# Substitutions in a minibinder against an Arcobacteraceae GP-PDE domain-containing protein

The target is a GP-PDE domain-containing protein from Arcobacteraceae.

Target sequence: MSFFNNFNKENLICAHRGFRKVFVENSLEAFISSLEFCDFIEFDIQFTKDYIPIITHDETLKRCSNISKLEEFKKYKPWYIKDLEFNQIKKLNYKKTKIASLEEFLILAKDKKIVFNLEIKQMQKEINEIKALEVLLLLLKKYNISCEILISSFNHNYLKYISQNSDFSIAVLDEEVKRKDLINYLKDLKAVSYNISKKAVNQLDINALKQNNIEVLVYTVNDQEEIKRLFKQGIKAVFTDYIPKS

Starting binder: MEGLTPEEREERYAAAVPRVLRLIAQVHAIRARAGGGPLSPADQAEVERKKDEVRELLAPFNN

Modelled complex:
Amino acid sequence: MSFFNNFNKENLICAHRGFRKVFVENSLEAFISSLEFCDFIEFDIQFTKDYIPIITHDETLKRCSNISKLEEFKKYKPWYIKDLEFNQIKKLNYKKTKIASLEEFLILAKDKKIVFNLEIKQMQKEINEIKALEVLLLLLKKYNISCEILISSFNHNYLKYISQNSDFSIAVLDEEVKRKDLINYLKDLKAVSYNISKKAVNQLDINALKQNNIEVLVYTVNDQEEIKRLFKQGIKAVFTDYIPKS
Amino acid sequence: MEGLTPEEREERYAAAVPRVLRLIAQVHAIRARAGGGPLSPADQAEVERKKDEVRELLAPFNN
């Protein structure tokens, strides 16, 4: 239960990719700029060919970098992260920001005492999943990360590995409610939260989950009245792309 | 923002972001002068005023 113990508030705002409709998504600048307006930040990691976790959402670098405009990278089209090494990715720019490694973020997070949700994306073909997860856990331990992190994934096998090999708080992500025995499924994984799409949240018994020490978090909620309504229903946090009005 | 094309809305948004970033930089400067310690009541009020200005600047674009 250590992740949610960071907060003295009942209802929390999470900056989705660092408030991606306000700042450059998944950038260190966005995370720093977000801190005054949220309780924690959320970001995505992907693994490079050389097993460096980097902070970006898409499987390719086309949308969030200038890679498609650089002659030296044309041979890598369509620019999958799994096909690139981190020293190549460091050459890229996006709206005056750089693609950060997780390590660069962890240095910042220690300095600024950042509380964060790290989402592990479905790993791309050719990435050895166990090796990647071991790299992640070693890196978090190197920087003495403990209760500052919530680790989430749509791939629940990654979460099973993490819960069996660490004490980090985990969150199960789903697009829709798929499981008849959801509470026992979440307890078996030792999840501290269930992170669900706003389209599916009405399928949940939020009070039953809370009675079992499982918080409900909802993504992605950009409408201010919807945020207020969800908090009244007992939702612990929302992931939002905008800085909330008040 | 009623009556604006998506491109016109994006242009107005892009114009607002530099002002937002300047206000945030000013908040960070206030906190840095305090060395990470507690702010005076005057500095705390100024931080909250600047944060409210950010919210006001962004309010037309929240959806």

All structures and binding outcomes here are a model's predictions, not measurements.

## Design 1

Changing binder glycine 3 to aspartate, valine 20 to isoleucine and valine 27 to isoleucine ranks worse than the starting binder, which serves as the reference until a design outranks it. Position 3 has no steady contact either way, while 20 and 27 still rest against the target's Phe23 and Glu36, respectively. Binder Tyr13 loses a hydrogen bond to the backbone of target Lys21, but no single substitution can be blamed.

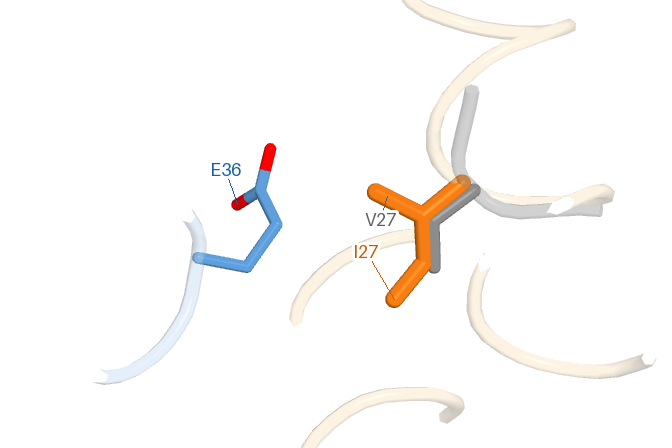
Valine 27 (old, gray) to isoleucine (new, orange), with Glu36 (target, blue). Throughout, dashed lines are the polar contacts of just the one model drawn; a bond that most other predictions lack is treated as absent in the text.

## Design 2

Asparagine 62 to tyrosine leaves the ranking about the same. This binder loop position keeps its contact with target Tyr242 and its hydrogen bond to the Ile243 backbone. The ring adds packing against target Ile243 and Lys245 without evident benefit, and the reference stays.

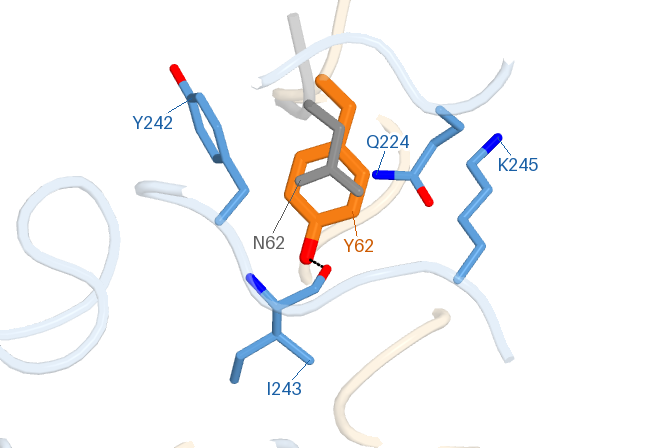
Asparagine 62 to tyrosine, with target Gln224, Tyr242, Ile243 and Lys245.

## Design 3

With valine 27 to tyrosine, phenylalanine 61 to tyrosine and asparagine 63 to threonine, the modelled interaction gets far weaker. Tyr27 reaches target Phe37 as well as Glu36, Tyr61 has no steady partner, and Thr63 hydrogen-bonds to target Asp223.

Among other shifts, binder Glu10 gains a salt bridge to target Lys21, but target Glu36 loses its packing with binder Arg31 and its backbone hydrogen bond from binder Lys51. That disturbance may outweigh the gains.

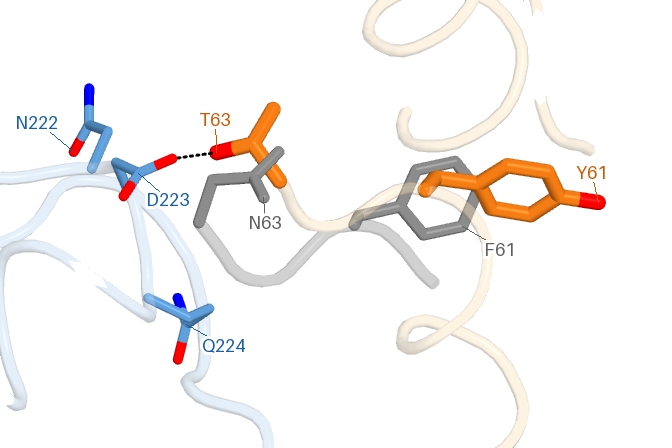
Asparagine 63 to threonine and phenylalanine 61 to tyrosine, with target Asn222, Asp223 and Gln224 and the old binder overlaid on the new pose.

## Design 4

Tyrosine 13 to phenylalanine ranks better and becomes the reference. In the binder's first helix, tyrosine hydrogen-bonds to the backbones of target Lys21 and Val22 and leans on Lys21. Phenylalanine, lacking the hydroxyl, lies against Val22 instead. Those bonds may not have repaid the cost of taking the hydroxyl out of water.

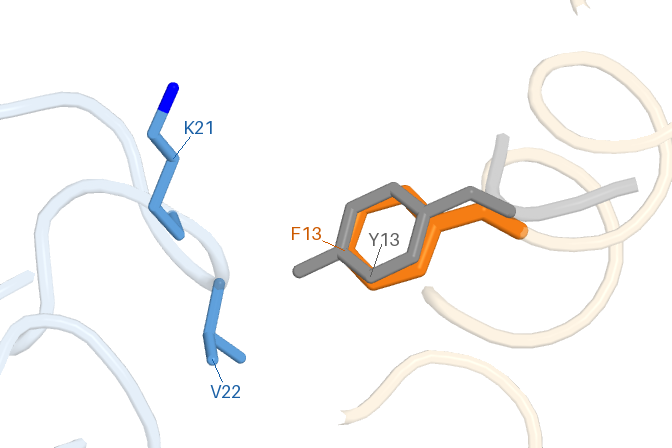
Tyrosine 13 to phenylalanine, with target Lys21 and Val22.

## Design 5

Aspartate 52 to leucine makes binding less likely, by the model. Aspartate, in the second helix, only grazes target Ser246, and leucine finds no lasting partner. Binder Arg55 even gains a hydrogen bond to the backbone of target Pro244, so the contacts do not explain the decline.

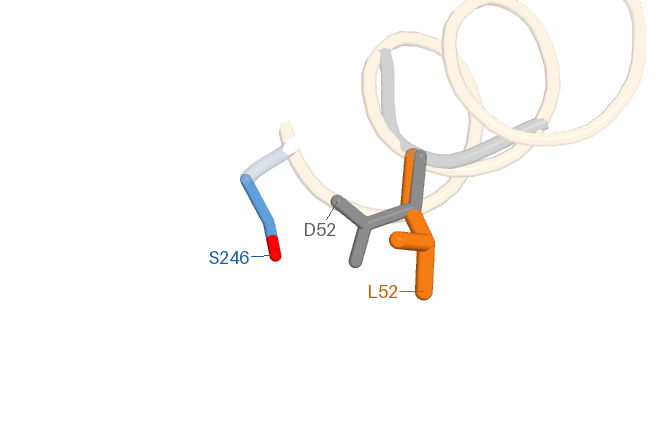
Aspartate 52 to leucine, with target Ser246.

## Design 6

Asparagine 62 to tyrosine, now alongside binder Phe13, ranks about level with the reference and is not kept. Where asparagine only brushes target Tyr242 and Ile243, tyrosine packs against both and Lys245, and hydrogen-bonds to the Ile243 backbone. More contact need not mean stronger predicted binding.

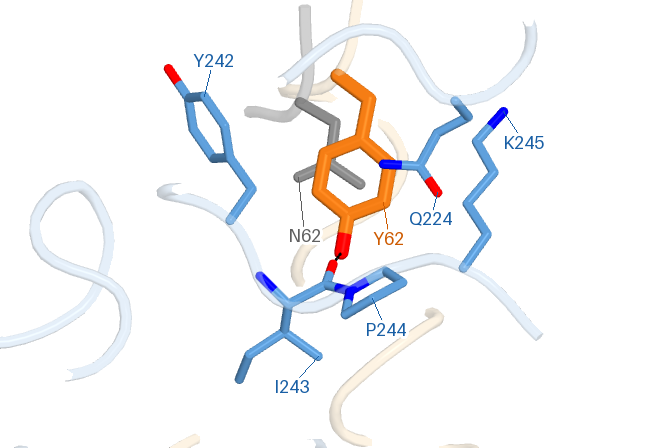
Asparagine 62 to tyrosine, with target Gln224 and Tyr242 through Lys245.

## Design 7

Valine 27 to isoleucine, arginine 55 to phenylalanine and asparagine 62 to tyrosine together strengthen the modelled interaction, and all enter the reference. Position 27 stays against target Glu36. Arg55 lay against target Phe37, Lys245 and Ser246, whereas Phe55 covers Pro244 and Lys245. Tyr62 settles on target Tyr242 and Ile243, hydrogen-bonding to the latter's backbone.

An aromatic ring plausibly suits proline and lysine's hydrocarbon stem, and removes a positive charge near that lysine, but this design cannot apportion the credit.

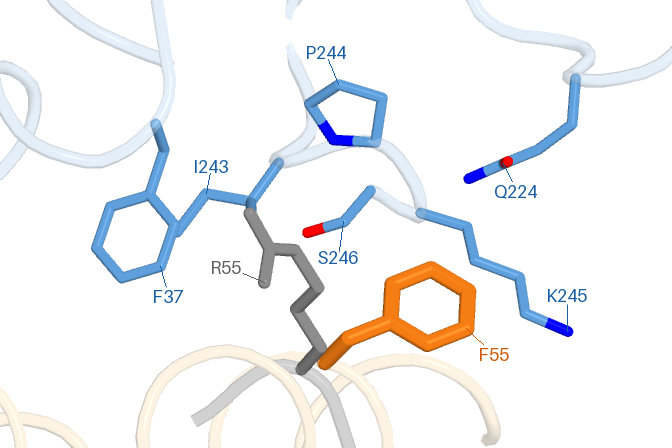
Arginine 55 to phenylalanine, with target Phe37, Gln224 and Ile243 through Ser246.

## Design 8

Arginine 31 to asparagine ranks worse. Arginine reaches from the first helix to lie along target Glu36 and form a salt bridge with it. The shorter, neutral asparagine offers only a hydrogen bond, suggesting that charge, reach or both matter here.

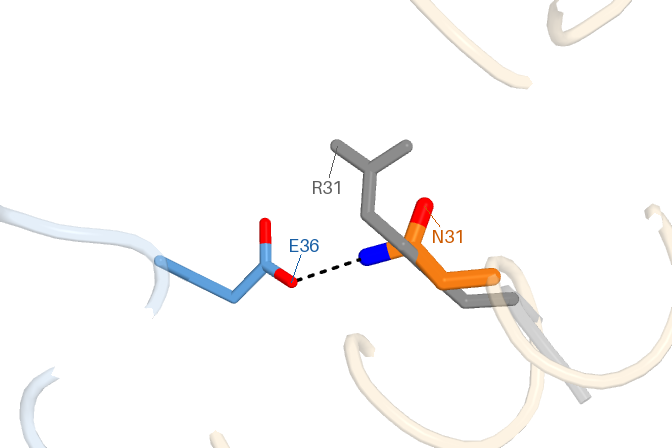
Arginine 31 to asparagine, with target Glu36.

## Design 9

After arginine 31 to valine, the binder is far less likely to bind, by the model, which cannot place it reliably. Valine can supply neither arginine's salt bridge to target Glu36 nor asparagine's hydrogen bond, which may explain the steeper fall.

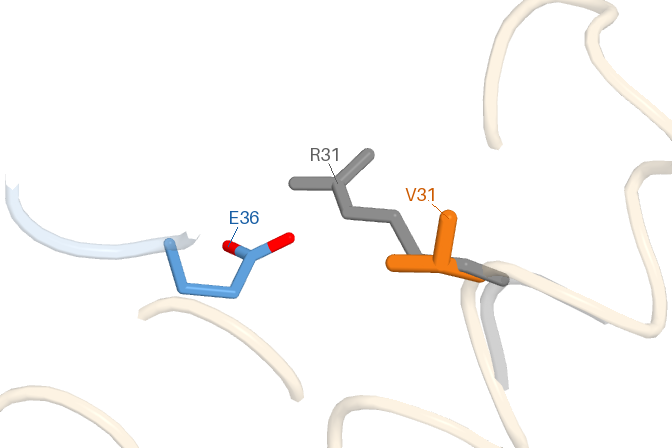
Arginine 31 to valine, overlaid on the reference pose, with target Glu36.

## Design 10

Phenylalanine 55 to arginine, tyrosine 62 to glutamate and asparagine 63 to aspartate weaken the modelled interaction. Arg55 regains its earlier contacts and hydrogen-bonds to the backbone of target Pro244. Glu62 forms a salt bridge with target Lys245 but gives up both the packing and the hydrogen bond at Ile243. Position 63 still just skims target Tyr242. The new polar contacts apparently fail to replace the aromatic rings, though the effects cannot be separated.

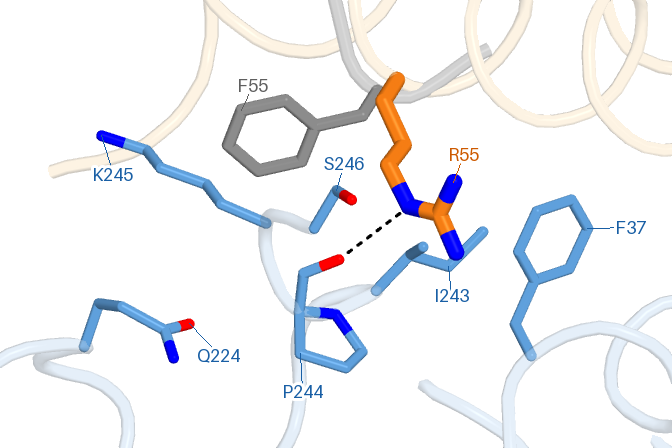
Phenylalanine 55 to arginine, with target Phe37, Gln224 and Ile243 through Ser246.

## Design 11

Combining valine 47 to leucine, lysine 51 to glycine and tyrosine 62 to phenylalanine ranks far worse, leaving the binder's placement uncertain. In the reference, Val47 hardly meets target Glu36, while Lys51 hydrogen-bonds to that residue's backbone and lies against target Phe37. Glycine removes this side chain and may loosen the helix. It is a likely culprit, but the larger Leu47 or the hydroxyl lost at 62 could contribute.

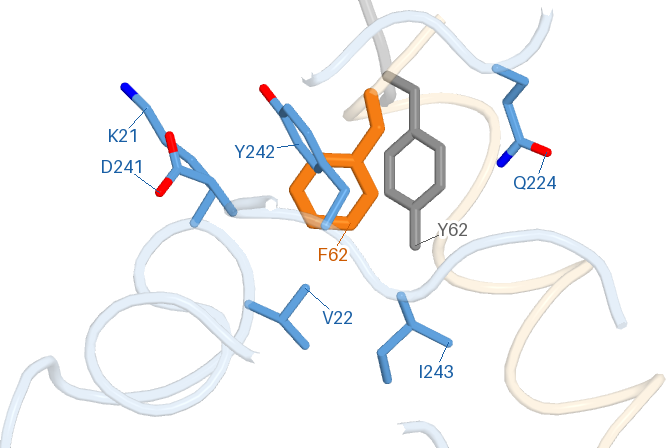
Tyrosine 62 to phenylalanine, overlaid on the reference pose, with target residues including Val22, Tyr242 and Ile243.

## Design 12

With phenylalanine 55 to glutamine, the modelled interaction gets weaker. Glutamine touches target Lys245 and Ser246, and exchanges packing on Pro244 for a hydrogen bond to its backbone. Although contacts also appear elsewhere, this single substitution suggests that the target loop prefers a broad nonpolar face here.

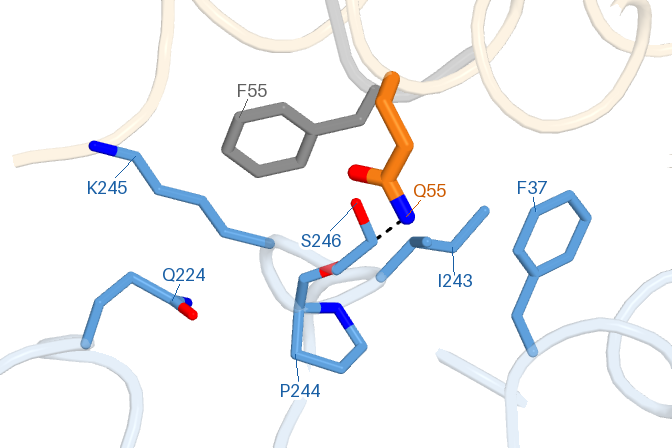
Phenylalanine 55 to glutamine, with target Phe37, Gln224 and Ile243 through Ser246.

## Design 13

Arginine 31 to asparagine, lysine 51 to isoleucine and phenylalanine 55 to aspartate make binding far less likely, by the model. No dependable arrangement emerges, so new contacts are unknown. Target Glu36 loses both positively charged partners and target Pro244 loses its covering ring, losses that may compound.

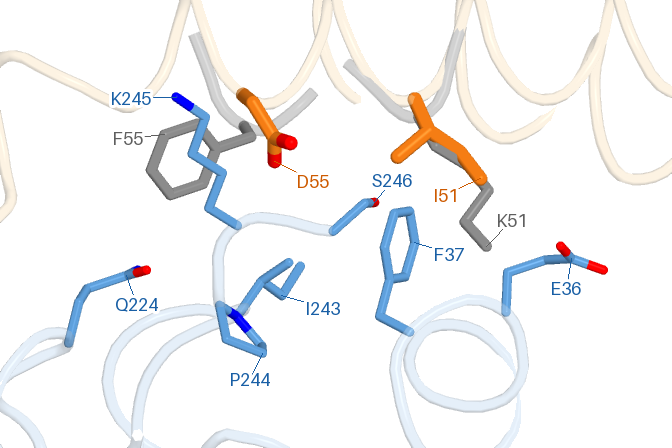
Phenylalanine 55 to aspartate and lysine 51 to isoleucine, overlaid on the reference pose, with target residues including Glu36, Phe37, Pro244 and Lys245.

## Design 14

Isoleucine 27 to asparagine ranks worse. Asparagine keeps the contact with target Glu36 and adds a hydrogen bond to it, but binder Arg31 loses its salt bridge there. The new amide may compete with a more valuable partner for the same carboxylate.

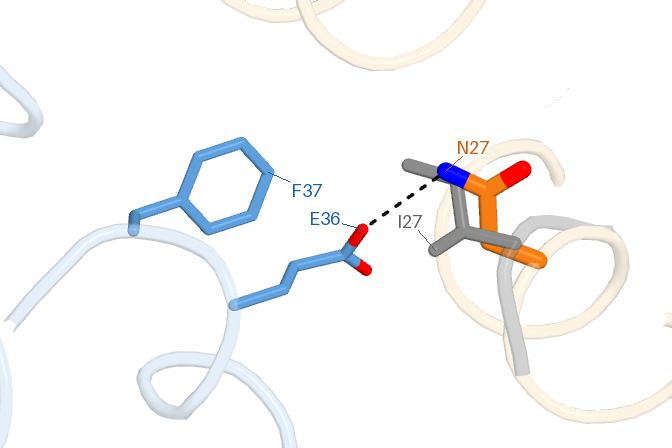
Isoleucine 27 to asparagine, with target Glu36 and Phe37.

## Design 15

Aspartate 52 to alanine leaves the modelled interaction essentially unchanged, and the reference stands. The faint contact with target Ser246 disappears. Aspartate thus seems dispensable, and the decline in design 5 probably reflects something about leucine, perhaps its bulk.

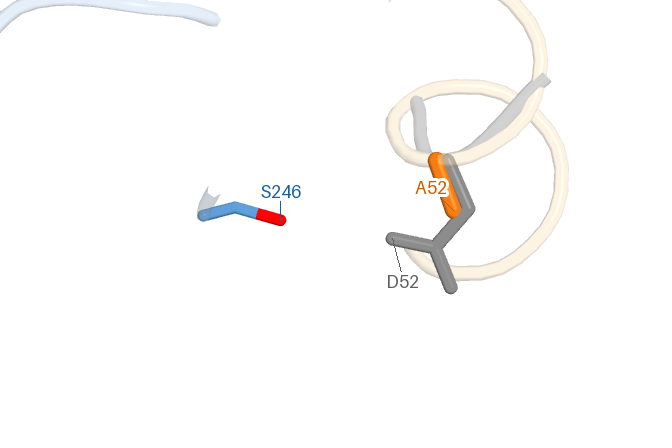
Aspartate 52 to alanine, with target Ser246.

## Design 16

Lysine 51 to glutamate ranks far worse, and the model finds no convincing placement. Glutamate's side chain cannot donate lysine's hydrogen bond to the backbone of target Glu36, and would bring negative charge near that acidic residue. This isolates position 51 as sensitive, consistent with designs 11 and 13.

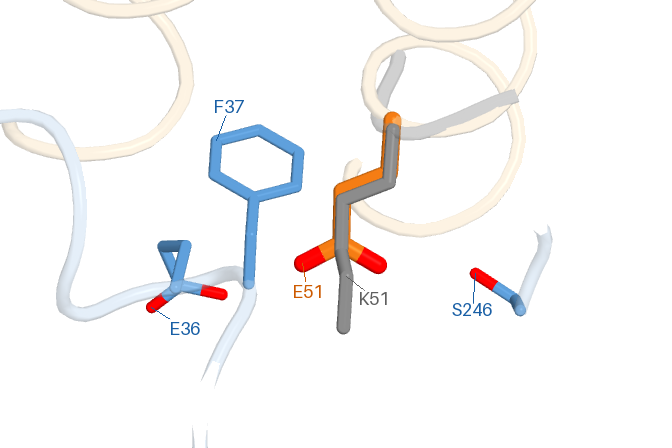
Lysine 51 to glutamate, overlaid on the reference pose, with target Glu36, Phe37 and Ser246.

## Design 17

Proline 18 to valine makes binding more likely, by the model, and is kept. Neither residue steadily touches the target, although binder Val20 gains packing against target Phe23. Proline lacks the backbone hydrogen that helices rely on, so replacing it may steady the first helix and help seat its neighbours.

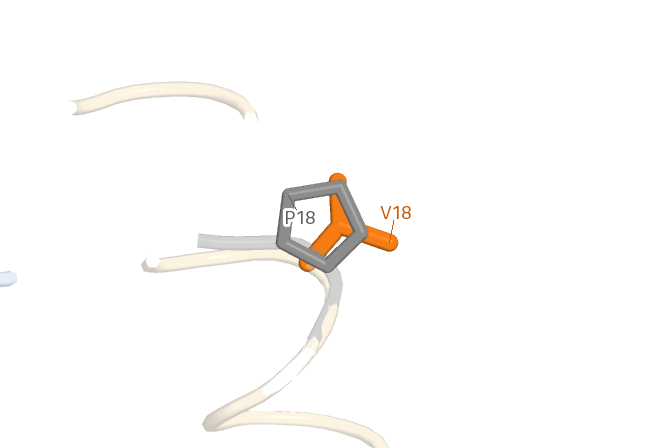
Proline 18 to valine, with no target residue near enough to draw.

## What the predictions favor

Design 17 is the best overall and ranks far better than the start, with a confidently predicted interface. It carries tyrosine 13 to phenylalanine, proline 18 to valine, valine 27 to isoleucine, arginine 55 to phenylalanine and asparagine 62 to tyrosine.

Final binder: MEGLTPEEREERFAAAVVRVLRLIAQIHAIRARAGGGPLSPADQAEVERKKDEVFELLAPFYN

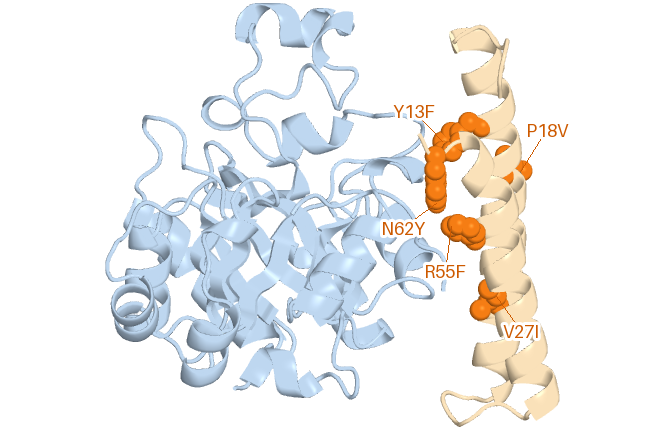
The final complex, with the target pale blue, the binder pale orange and the changed side chains as orange spheres.

The predictions favor long, positively charged side chains around target Glu36: binder Arg31 for the salt bridge and Lys51 for the backbone hydrogen bond, with nonpolar Ile27 alongside. Binder Val20, Leu21, Ile24, Val54 and Leu58 form a hydrophobic face over target Val22, Phe23, Phe37 and Ile243, though these positions are largely unexplored.

Along the target loop from Tyr242 to Lys245, the model prefers phenylalanine at binder position 55. Tyrosine fits at 62 but brings no clear gain alone. In the first helix, phenylalanine is favored over tyrosine at 13, and valine over proline at 18.

The predictions argue against removing the positive charge at 31 or 51, placing leucine at 52, and trading nonpolar side chains at 27 or 55 for an extra hydrogen bond.